Biochemist: One arginine of the target sits against a strikingly acidic stretch of the binder. The target is an Hpt domain-containing protein from Thalassospira, with this sequence: MNASINMNSFQSKIAALRERYAEQTSEKIDFIVSTWSRYCETPNRDDFEVLLMEVHRISGTAKTYGFPRLGEMACDLEKLLIDEGVANPSAKALSIIDQLKDYSADEDEGFEA

The binder is a 64-residue minibinder that starts as: NFALEFAERLIKYLETSGNPSIRSKLRRFFERIERFNDDDDDDFIDEIGYDLHQLLKSIASAQQ

Predicted complex (target, then binder):
Amino acid sequence: MNASINMNSFQSKIAALRERYAEQTSEKIDFIVSTWSRYCETPNRDDFEVLLMEVHRISGTAKTYGFPRLGEMACDLEKLLIDEGVANPSAKALSIIDQLKDYSADEDEGFEA
Amino acid sequence: NFALEFAERLIKYLETSGNPSIRSKLRRFFERIERFNDDDDDDFIDEIGYDLHQLLKSIASAQQ
């Protein structure tokens, strides 16, 4: 029933979810960077799959919550990881990791007042 | 906000869609959001975002 959807409550909850996601972005990036470092020191499938899983989650969520730059970087990194596989960390993937280190949710172009 | 703008579009689609499967998924999604509170963990935030992303892809496919 359409009347059962409280528009003010729903909008407030969506805004809260977005703020929670924004607060998490630093932690998500730290996790990716630290996992990347472990993977580069000792390439192995477990660290690769953990890295890919988190990158995939960001690529599937960031644009929806209004963080298109984060979503694009995660999408590009995901494609590289899938295409290149476990064998060798690449300079292209490292370049995206370096961009993620400088990312701030406050500066993402998709943010609107 | 960008996320709020998408939420408003989902509500409009629910009100106007003739596709019963998509309307059912939207209704269940709205019910999950209404039960959301500050105590829910970080995995819930990612789960919601991913489900919403998949739902938006389904809506786009049905409209083409």
């Amino acid at each position: 029933m359409n009347a059962s959807i409280n528009m003010n409550s729903f909008q407030s909850k969506i805004a809260a979810l977005r703020e929670r996601y924004a607060e998490q972005t630093s932690e998500k990036i730290d996790f990716i960077v630290s996992t990347w470092s472990r993977y580069c020191e000792t390439p192995n499938r477990d660290d690769f799959e953990v890295l890919l899983m988190e990158v995939h989650r960001i690529s599937g969520t960031a644009k929806t919550y209004g963080f298109p730059r984060l979503g694009e970087m995660a999408c590009d990194l995901e494609k590289l990881l899938i295409d290149e596989g476990v064998a060798n960390p690449s300079a292209k993937a490292l370049s995206i990791i370096d961009q993620l280190k400088d990312y701030s949710a406050d500066e993402d172009e998709g943010f609107e007042a | 906000n960008f996320a709020l703008e998408f939420a408003e579009r989902l509500i409009k689609y629910l009100e106007t869609s003739g596709n019963p499967s998509i309307r059912s998924k939207l209704r269940r999604f709205f019910e999950r959001i209404e039960r959301f509170n500050d105590d829910d963990d970080d995995d819930f935030i990612d789960e919601i975002g991913y489900d919403l992303h998949q739902l938006l892809k389904s809506i786009a496919s049905a409209q083409q």

What surrounds that arginine?

Structural biologist: It is the target's R20, salt-bridged to the binder's D42 and hydrogen bonded to the preceding loop. Binder helices 1 and 2 meet around the target's F10 and I14, while helix 3 runs past its Y21, T64 and Y65. These structures and their effects on binding, however believable, are all computed and unmeasured. Each trial is built on the best design so far, the reference, and compared with it.

Biochemist: What happens with A3S, I11P and N37Q?

Structural biologist: The trio is predicted to be harmless but no better, so it is not kept. Serine gives up alanine's contact with the target's I14, and position 37 still only grazes R20. Proline usually strains a helix, yet here it preserves the contact with the target's M7.

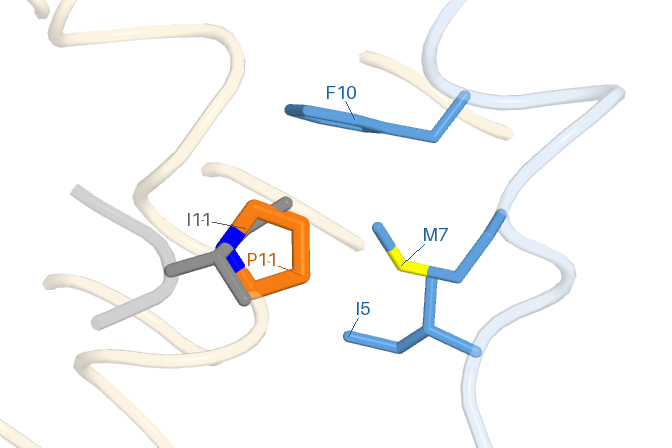
I11P is shown near the target's I5, M7 and F10, with the old side chain gray, the new one orange and target residues blue. Throughout, dashed lines are the polar contacts of just the one model drawn; the text follows the consensus of the predictions, so the two can differ.

Biochemist: And D38E, D41F and I45L?

Structural biologist: They rank lower, with no reliable placement of the binder. In the reference, the loop residues D38 and D41 lie by the target's R20, and I45 in helix 3 nestles against R20, Y21 and Y65. Disturbing that neighbourhood may be costly, but no single replacement can be blamed.

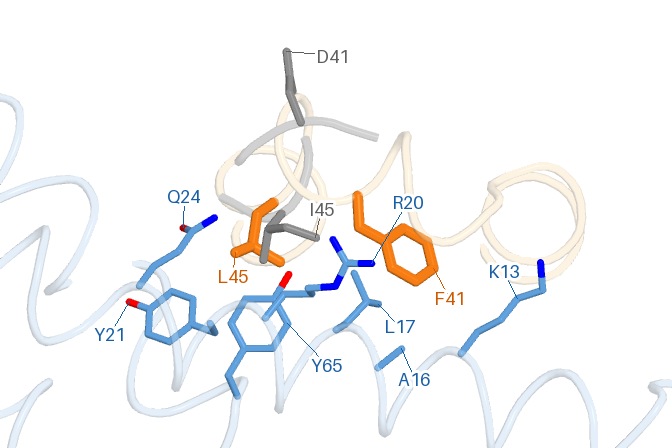
I45L and D41F appear with the target's L17, R20, Y21 and Y65.

Biochemist: What about I33K, in helix 2?

Structural biologist: It is expected to reduce affinity sharply, and the binder's position becomes uncertain. I33 rests among the target's F10, K13, I14 and L17. Lysine would bring a charge into this mostly greasy patch, beside another lysine, which plausibly explains the damage.

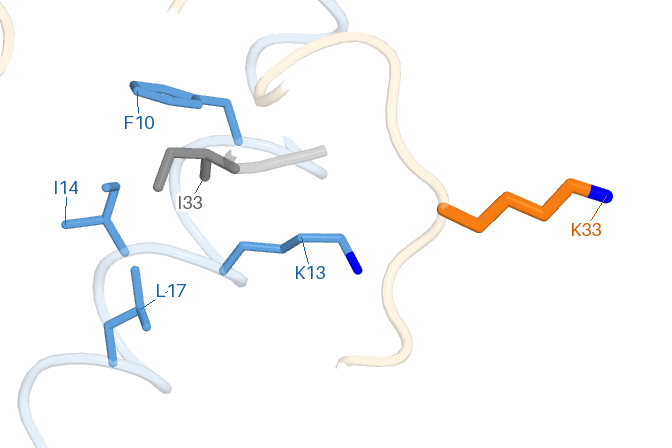
I33K, laid onto the earlier design's pose, is shown with the target's F10, K13, I14 and L17.

Biochemist: How do E34A and Y50A fare?

Structural biologist: The ranking hardly moves, and the reference stands. Position 34 loses its backbone hydrogen bond to the target's K13. Y50 hydrogen bonds to the target's H56 and covers G60, whereas alanine merely brushes G60 and T61. Those contacts seem dispensable, though a new salt bridge from the binder's D43 to R57 may compensate.

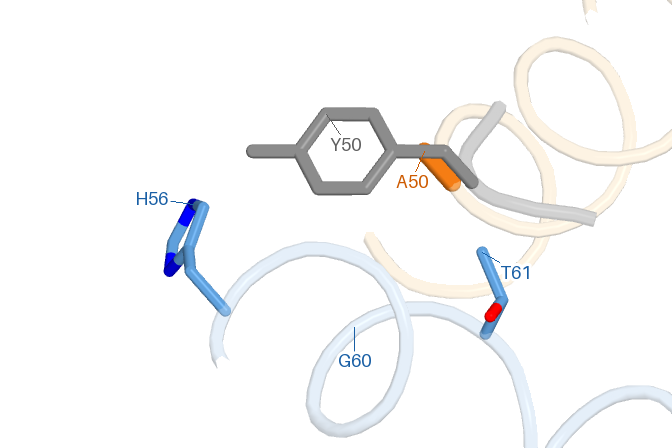
Y50A is drawn beside the target's H56, G60 and T61.

Biochemist: What does E8Y do in helix 1?

Structural biologist: It is expected neither to help nor to hurt, and is left behind. Glutamate has no stable partner on the target, while tyrosine reaches M7. An added contact need not mean a better design.

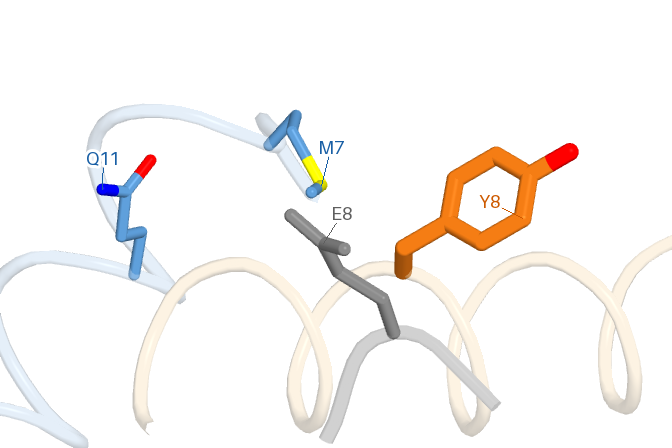
E8Y is shown with the target's M7 and Q11.

Biochemist: And L4E, D38P and G49A?

Structural biologist: Together they are predicted to be harmful, leaving no trustworthy arrangement to inspect. In the reference, L4 leans on the target's Q11, and the backbones of D38 and G49 hydrogen bond to R20 and Y65. Proline could distort the loop, or alanine could crowd Y65, but these are guesses.

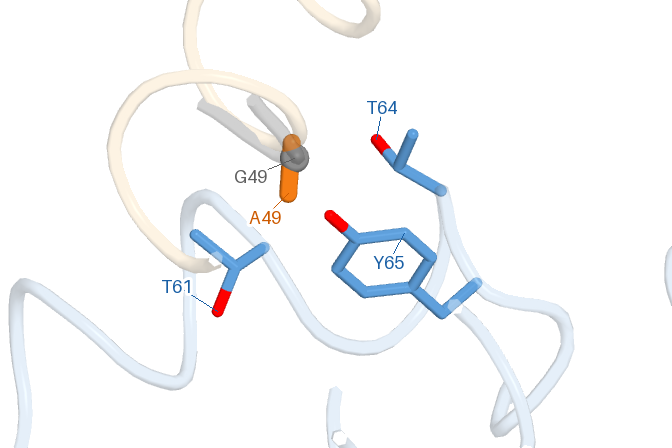
G49A appears near the target's T61, T64 and Y65.

Biochemist: What comes of F30I with F36Y?

Structural biologist: This pair is expected to enhance affinity and becomes the reference. Isoleucine in helix 2 keeps phenylalanine's contacts with the target's I5 and F10. In the loop, tyrosine retains the backbone bond to K13 and the fit against A16 and L17, and adds a hydrogen bond to R20. Its hydroxyl is an attractive explanation, although the replacements are not tested separately. Elsewhere, the binder's I11 and E15 now touch the target's M1, and F44 meets L17.

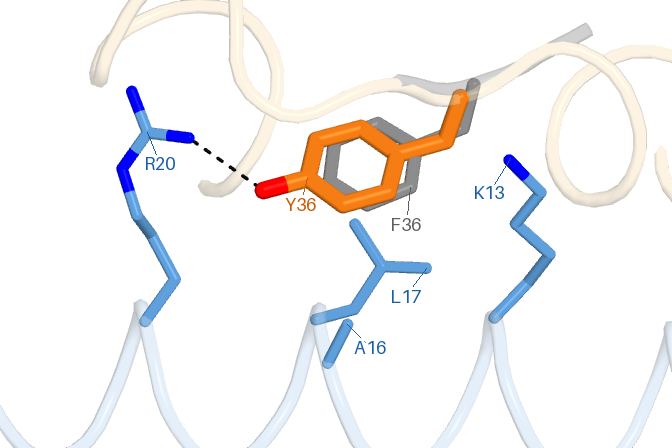
F36Y is shown with the target's K13, A16, L17 and R20.

Biochemist: How about F2M, E15I and D46W?

Structural biologist: That design ranks far lower. F2 sits among the target's I14, R18, Y65 and G66, but methionine moves off toward F111 at the chain's end. Position 15 loses its hold on M1. Tryptophan spreads over Y21, R57 and their neighbours, yet sacrifices D46's salt bridge with the target's K28. Any of these losses could outweigh the added surface.

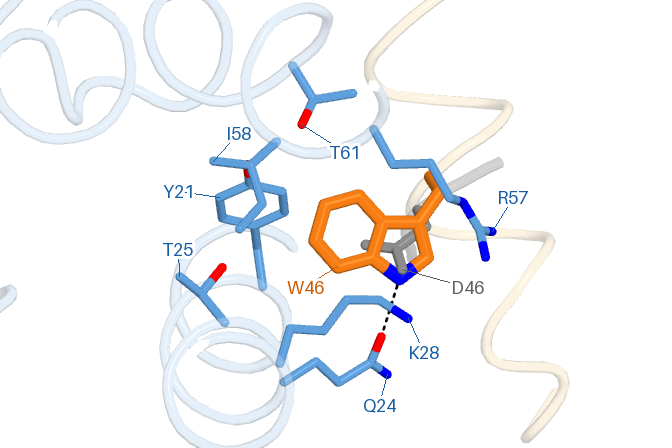
D46W is drawn with target residues including Y21, Q24, K28 and R57.

Biochemist: And F6Q, A7I and I45Y?

Structural biologist: They are expected to hurt badly, and no dependable complex emerges. In the reference, F6 and A7 touch the target's I14 and F10, and I45 lies against Y21 and Y65. A polar group at 6 or extra bulk at 7 or 45 could each spoil the fit.

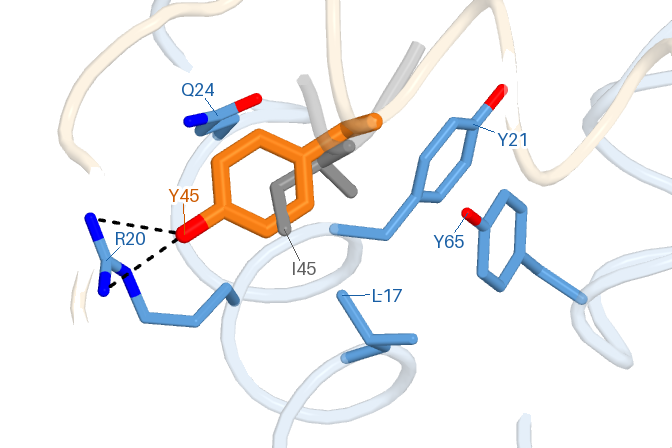
I45Y appears among the target's L17, R20, Y21 and Y65.

Biochemist: What about L14E?

Structural biologist: It is predicted to be harmless, without a gain that would replace the reference. Leucine only skims the target's N2, and glutamate makes no lasting contact, so this part of helix 1 seems peripheral.

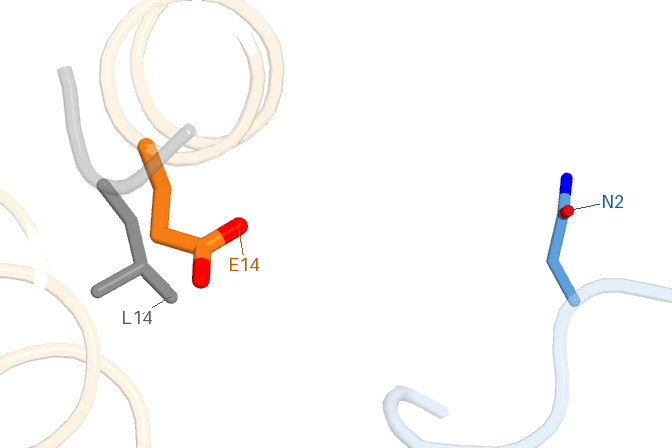
L14E is shown beside the target's N2.

Biochemist: And F2E by itself?

Structural biologist: Affinity is expected to fall. Like methionine, glutamate leaves the target's I14, R18, Y65 and G66 and turns to F111. With this replacement isolated, I infer that the aromatic ring matters for occupying that site.

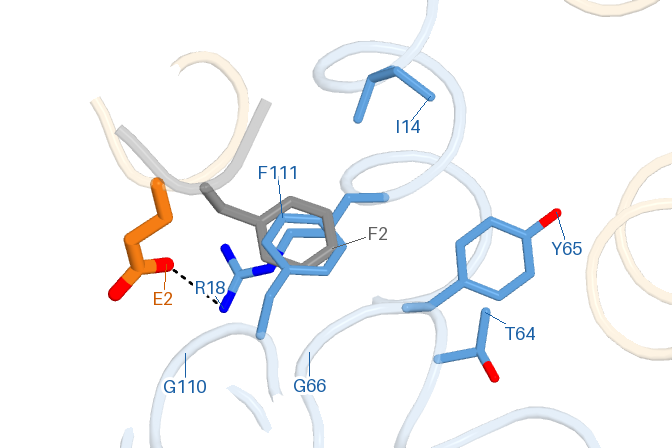
F2E is drawn with target residues including I14, R18, Y65, G66 and F111.

Biochemist: Where do E34S and G49S land?

Structural biologist: They rank lower. Position 34 makes only glancing contacts before and after. Serine at 49 touches the target's T61 and hydrogen bonds to Y65, in place of glycine's backbone bond. Since G49A also belongs to a poorer design, close approach here may favor glycine, though neither replacement is isolated.

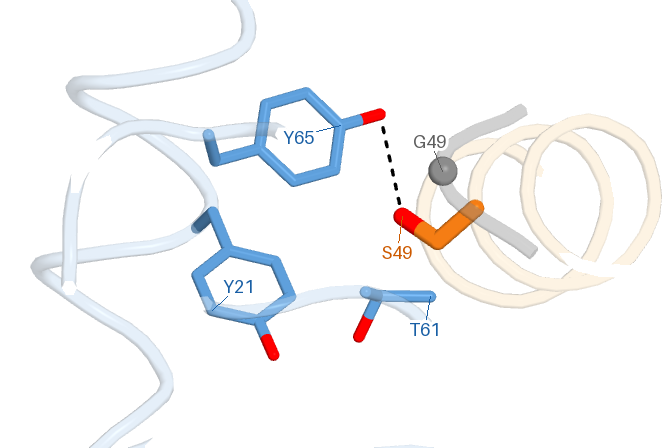
G49S is shown with the target's Y21, T61 and Y65.

Biochemist: What about A7L, L10M and Y36L?

Structural biologist: The combination is predicted to be harmful. Leucine at 7 extends from the target's F10 to M7 and Q11, but methionine at 10 lets go of F10. Leucine at 36 keeps only L17, losing tyrosine's hydrogen bonds to K13 and R20. That fits a useful role for tyrosine without proving it.

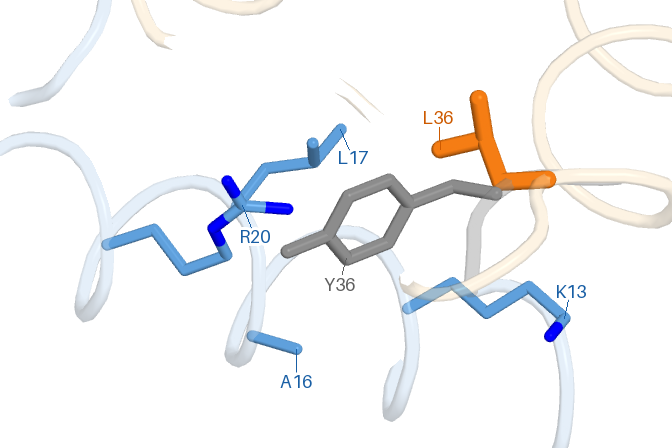
Y36L appears with the target's K13, A16, L17 and R20.

Biochemist: And E15D with E34D?

Structural biologist: They rank level with the reference, which stays. The shorter acid at 15 no longer reaches the target's M1, and the one at 34 just brushes S9 and K13. The hydrogen bond to M1 apparently counts for little.

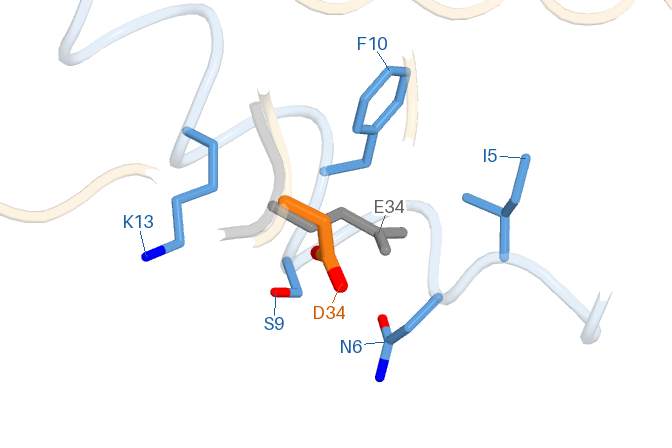
E34D is drawn near target residues including S9, F10 and K13.

Biochemist: What does I45V do?

Structural biologist: It is expected to help, and is carried forward. Valine keeps isoleucine's contacts with the target's R20, Y21 and Y65, including the backbone hydrogen bond, so the contacts don't explain the gain. Perhaps a smaller side chain seats more comfortably, which would fit the poorer designs containing leucine or tyrosine here.

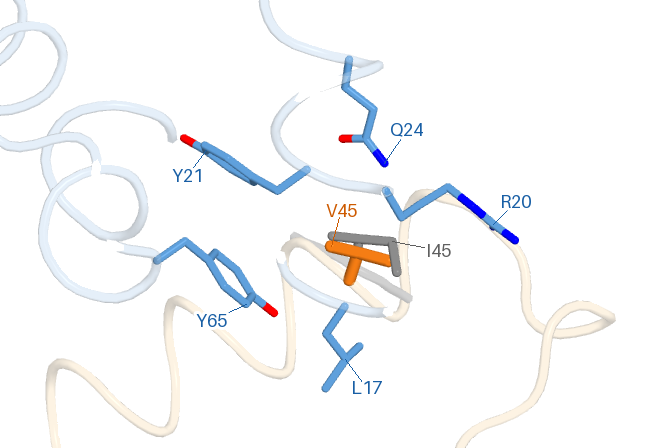
I45V is shown among the target's L17, R20, Y21 and Y65.

Biochemist: How do D40N and L52Q compare?

Structural biologist: The pair is expected to reduce affinity. Position 40 keeps its backbone bond to the target's R20, and 52 still touches T64. Losing a negative charge near the arginine, or making a hydrophobic contact polar, might be responsible, but the contacts cannot settle it.

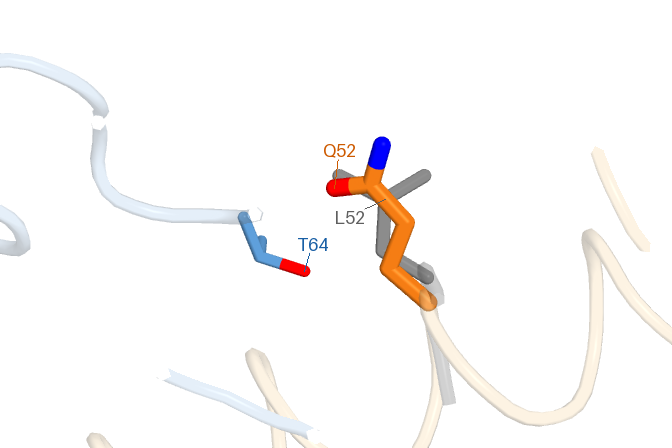
L52Q appears beside the target's T64.

Biochemist: And I11V, E34L and F44T?

Structural biologist: This design ranks higher and becomes the reference. Position 11 shifts from the target's I5 to M7 and F10, and leucine at 34 settles against S9 and F10, where glutamate only hovers. Threonine at 44 releases L17, which the binder's V45 and I48 now contact. Fuller hydrophobic cover of F10 is a reasonable explanation, though the credit cannot be divided.

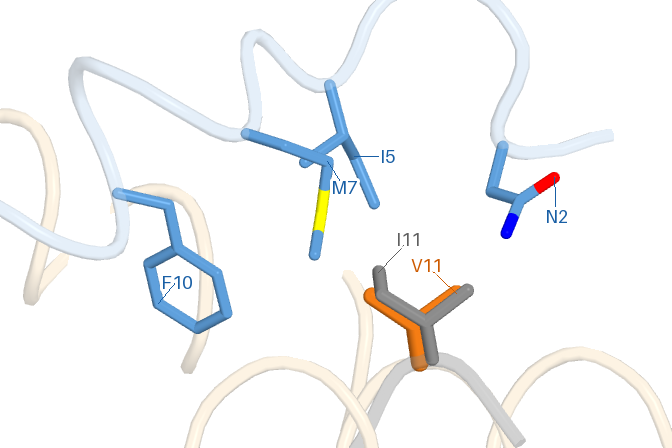
I11V is drawn with the target's N2, I5, M7 and F10.

Biochemist: Which design is best overall?

Structural biologist: That one, carrying I11V, F30I, E34L, F36Y, F44T and I45V. It ranks far higher than the start, and its predicted interface is confident. Its sequence is: NFALEFAERLVKYLETSGNPSIRSKLRRFIERILRYNDDDDDDTVDEIGYDLHQLLKSIASAQQ

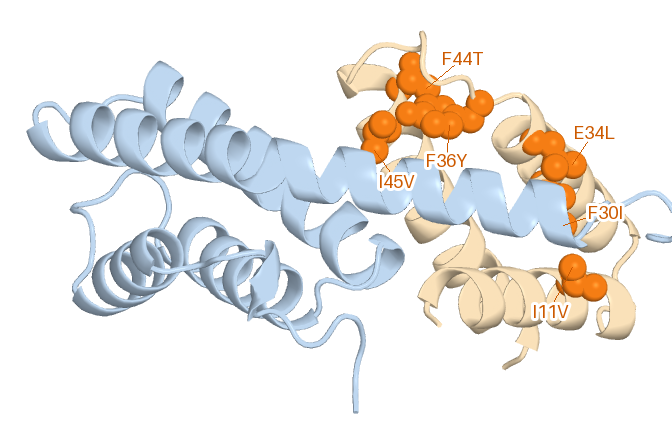
The final complex shows the target in pale blue and the binder in pale orange, with side chains that differ from the start as orange spheres.

Biochemist: So what does this target want from a binder?

Structural biologist: The predictions favor hydrophobic cover over the target's F10, I14 and L17. The clearest evidence is for a nonpolar residue at binder position 33, phenylalanine at 2, and compact valine at 45, against the target's Y21 and Y65. Combined replacements suggest aliphatic side chains at 11, 30 and 34, tyrosine at 36 to reach R20, and glycine at 49. The best design also retains D42 and D46, paired with the target's R20 and K28, along with D40 and L52, while positions 8, 14, 15 and 50 appear more forgiving. The predictions argue against lysine at 33 or glutamate at 2 and, less certainly, against extra bulk at 45 or 49 or trading the salt bridge at 46 for more surface.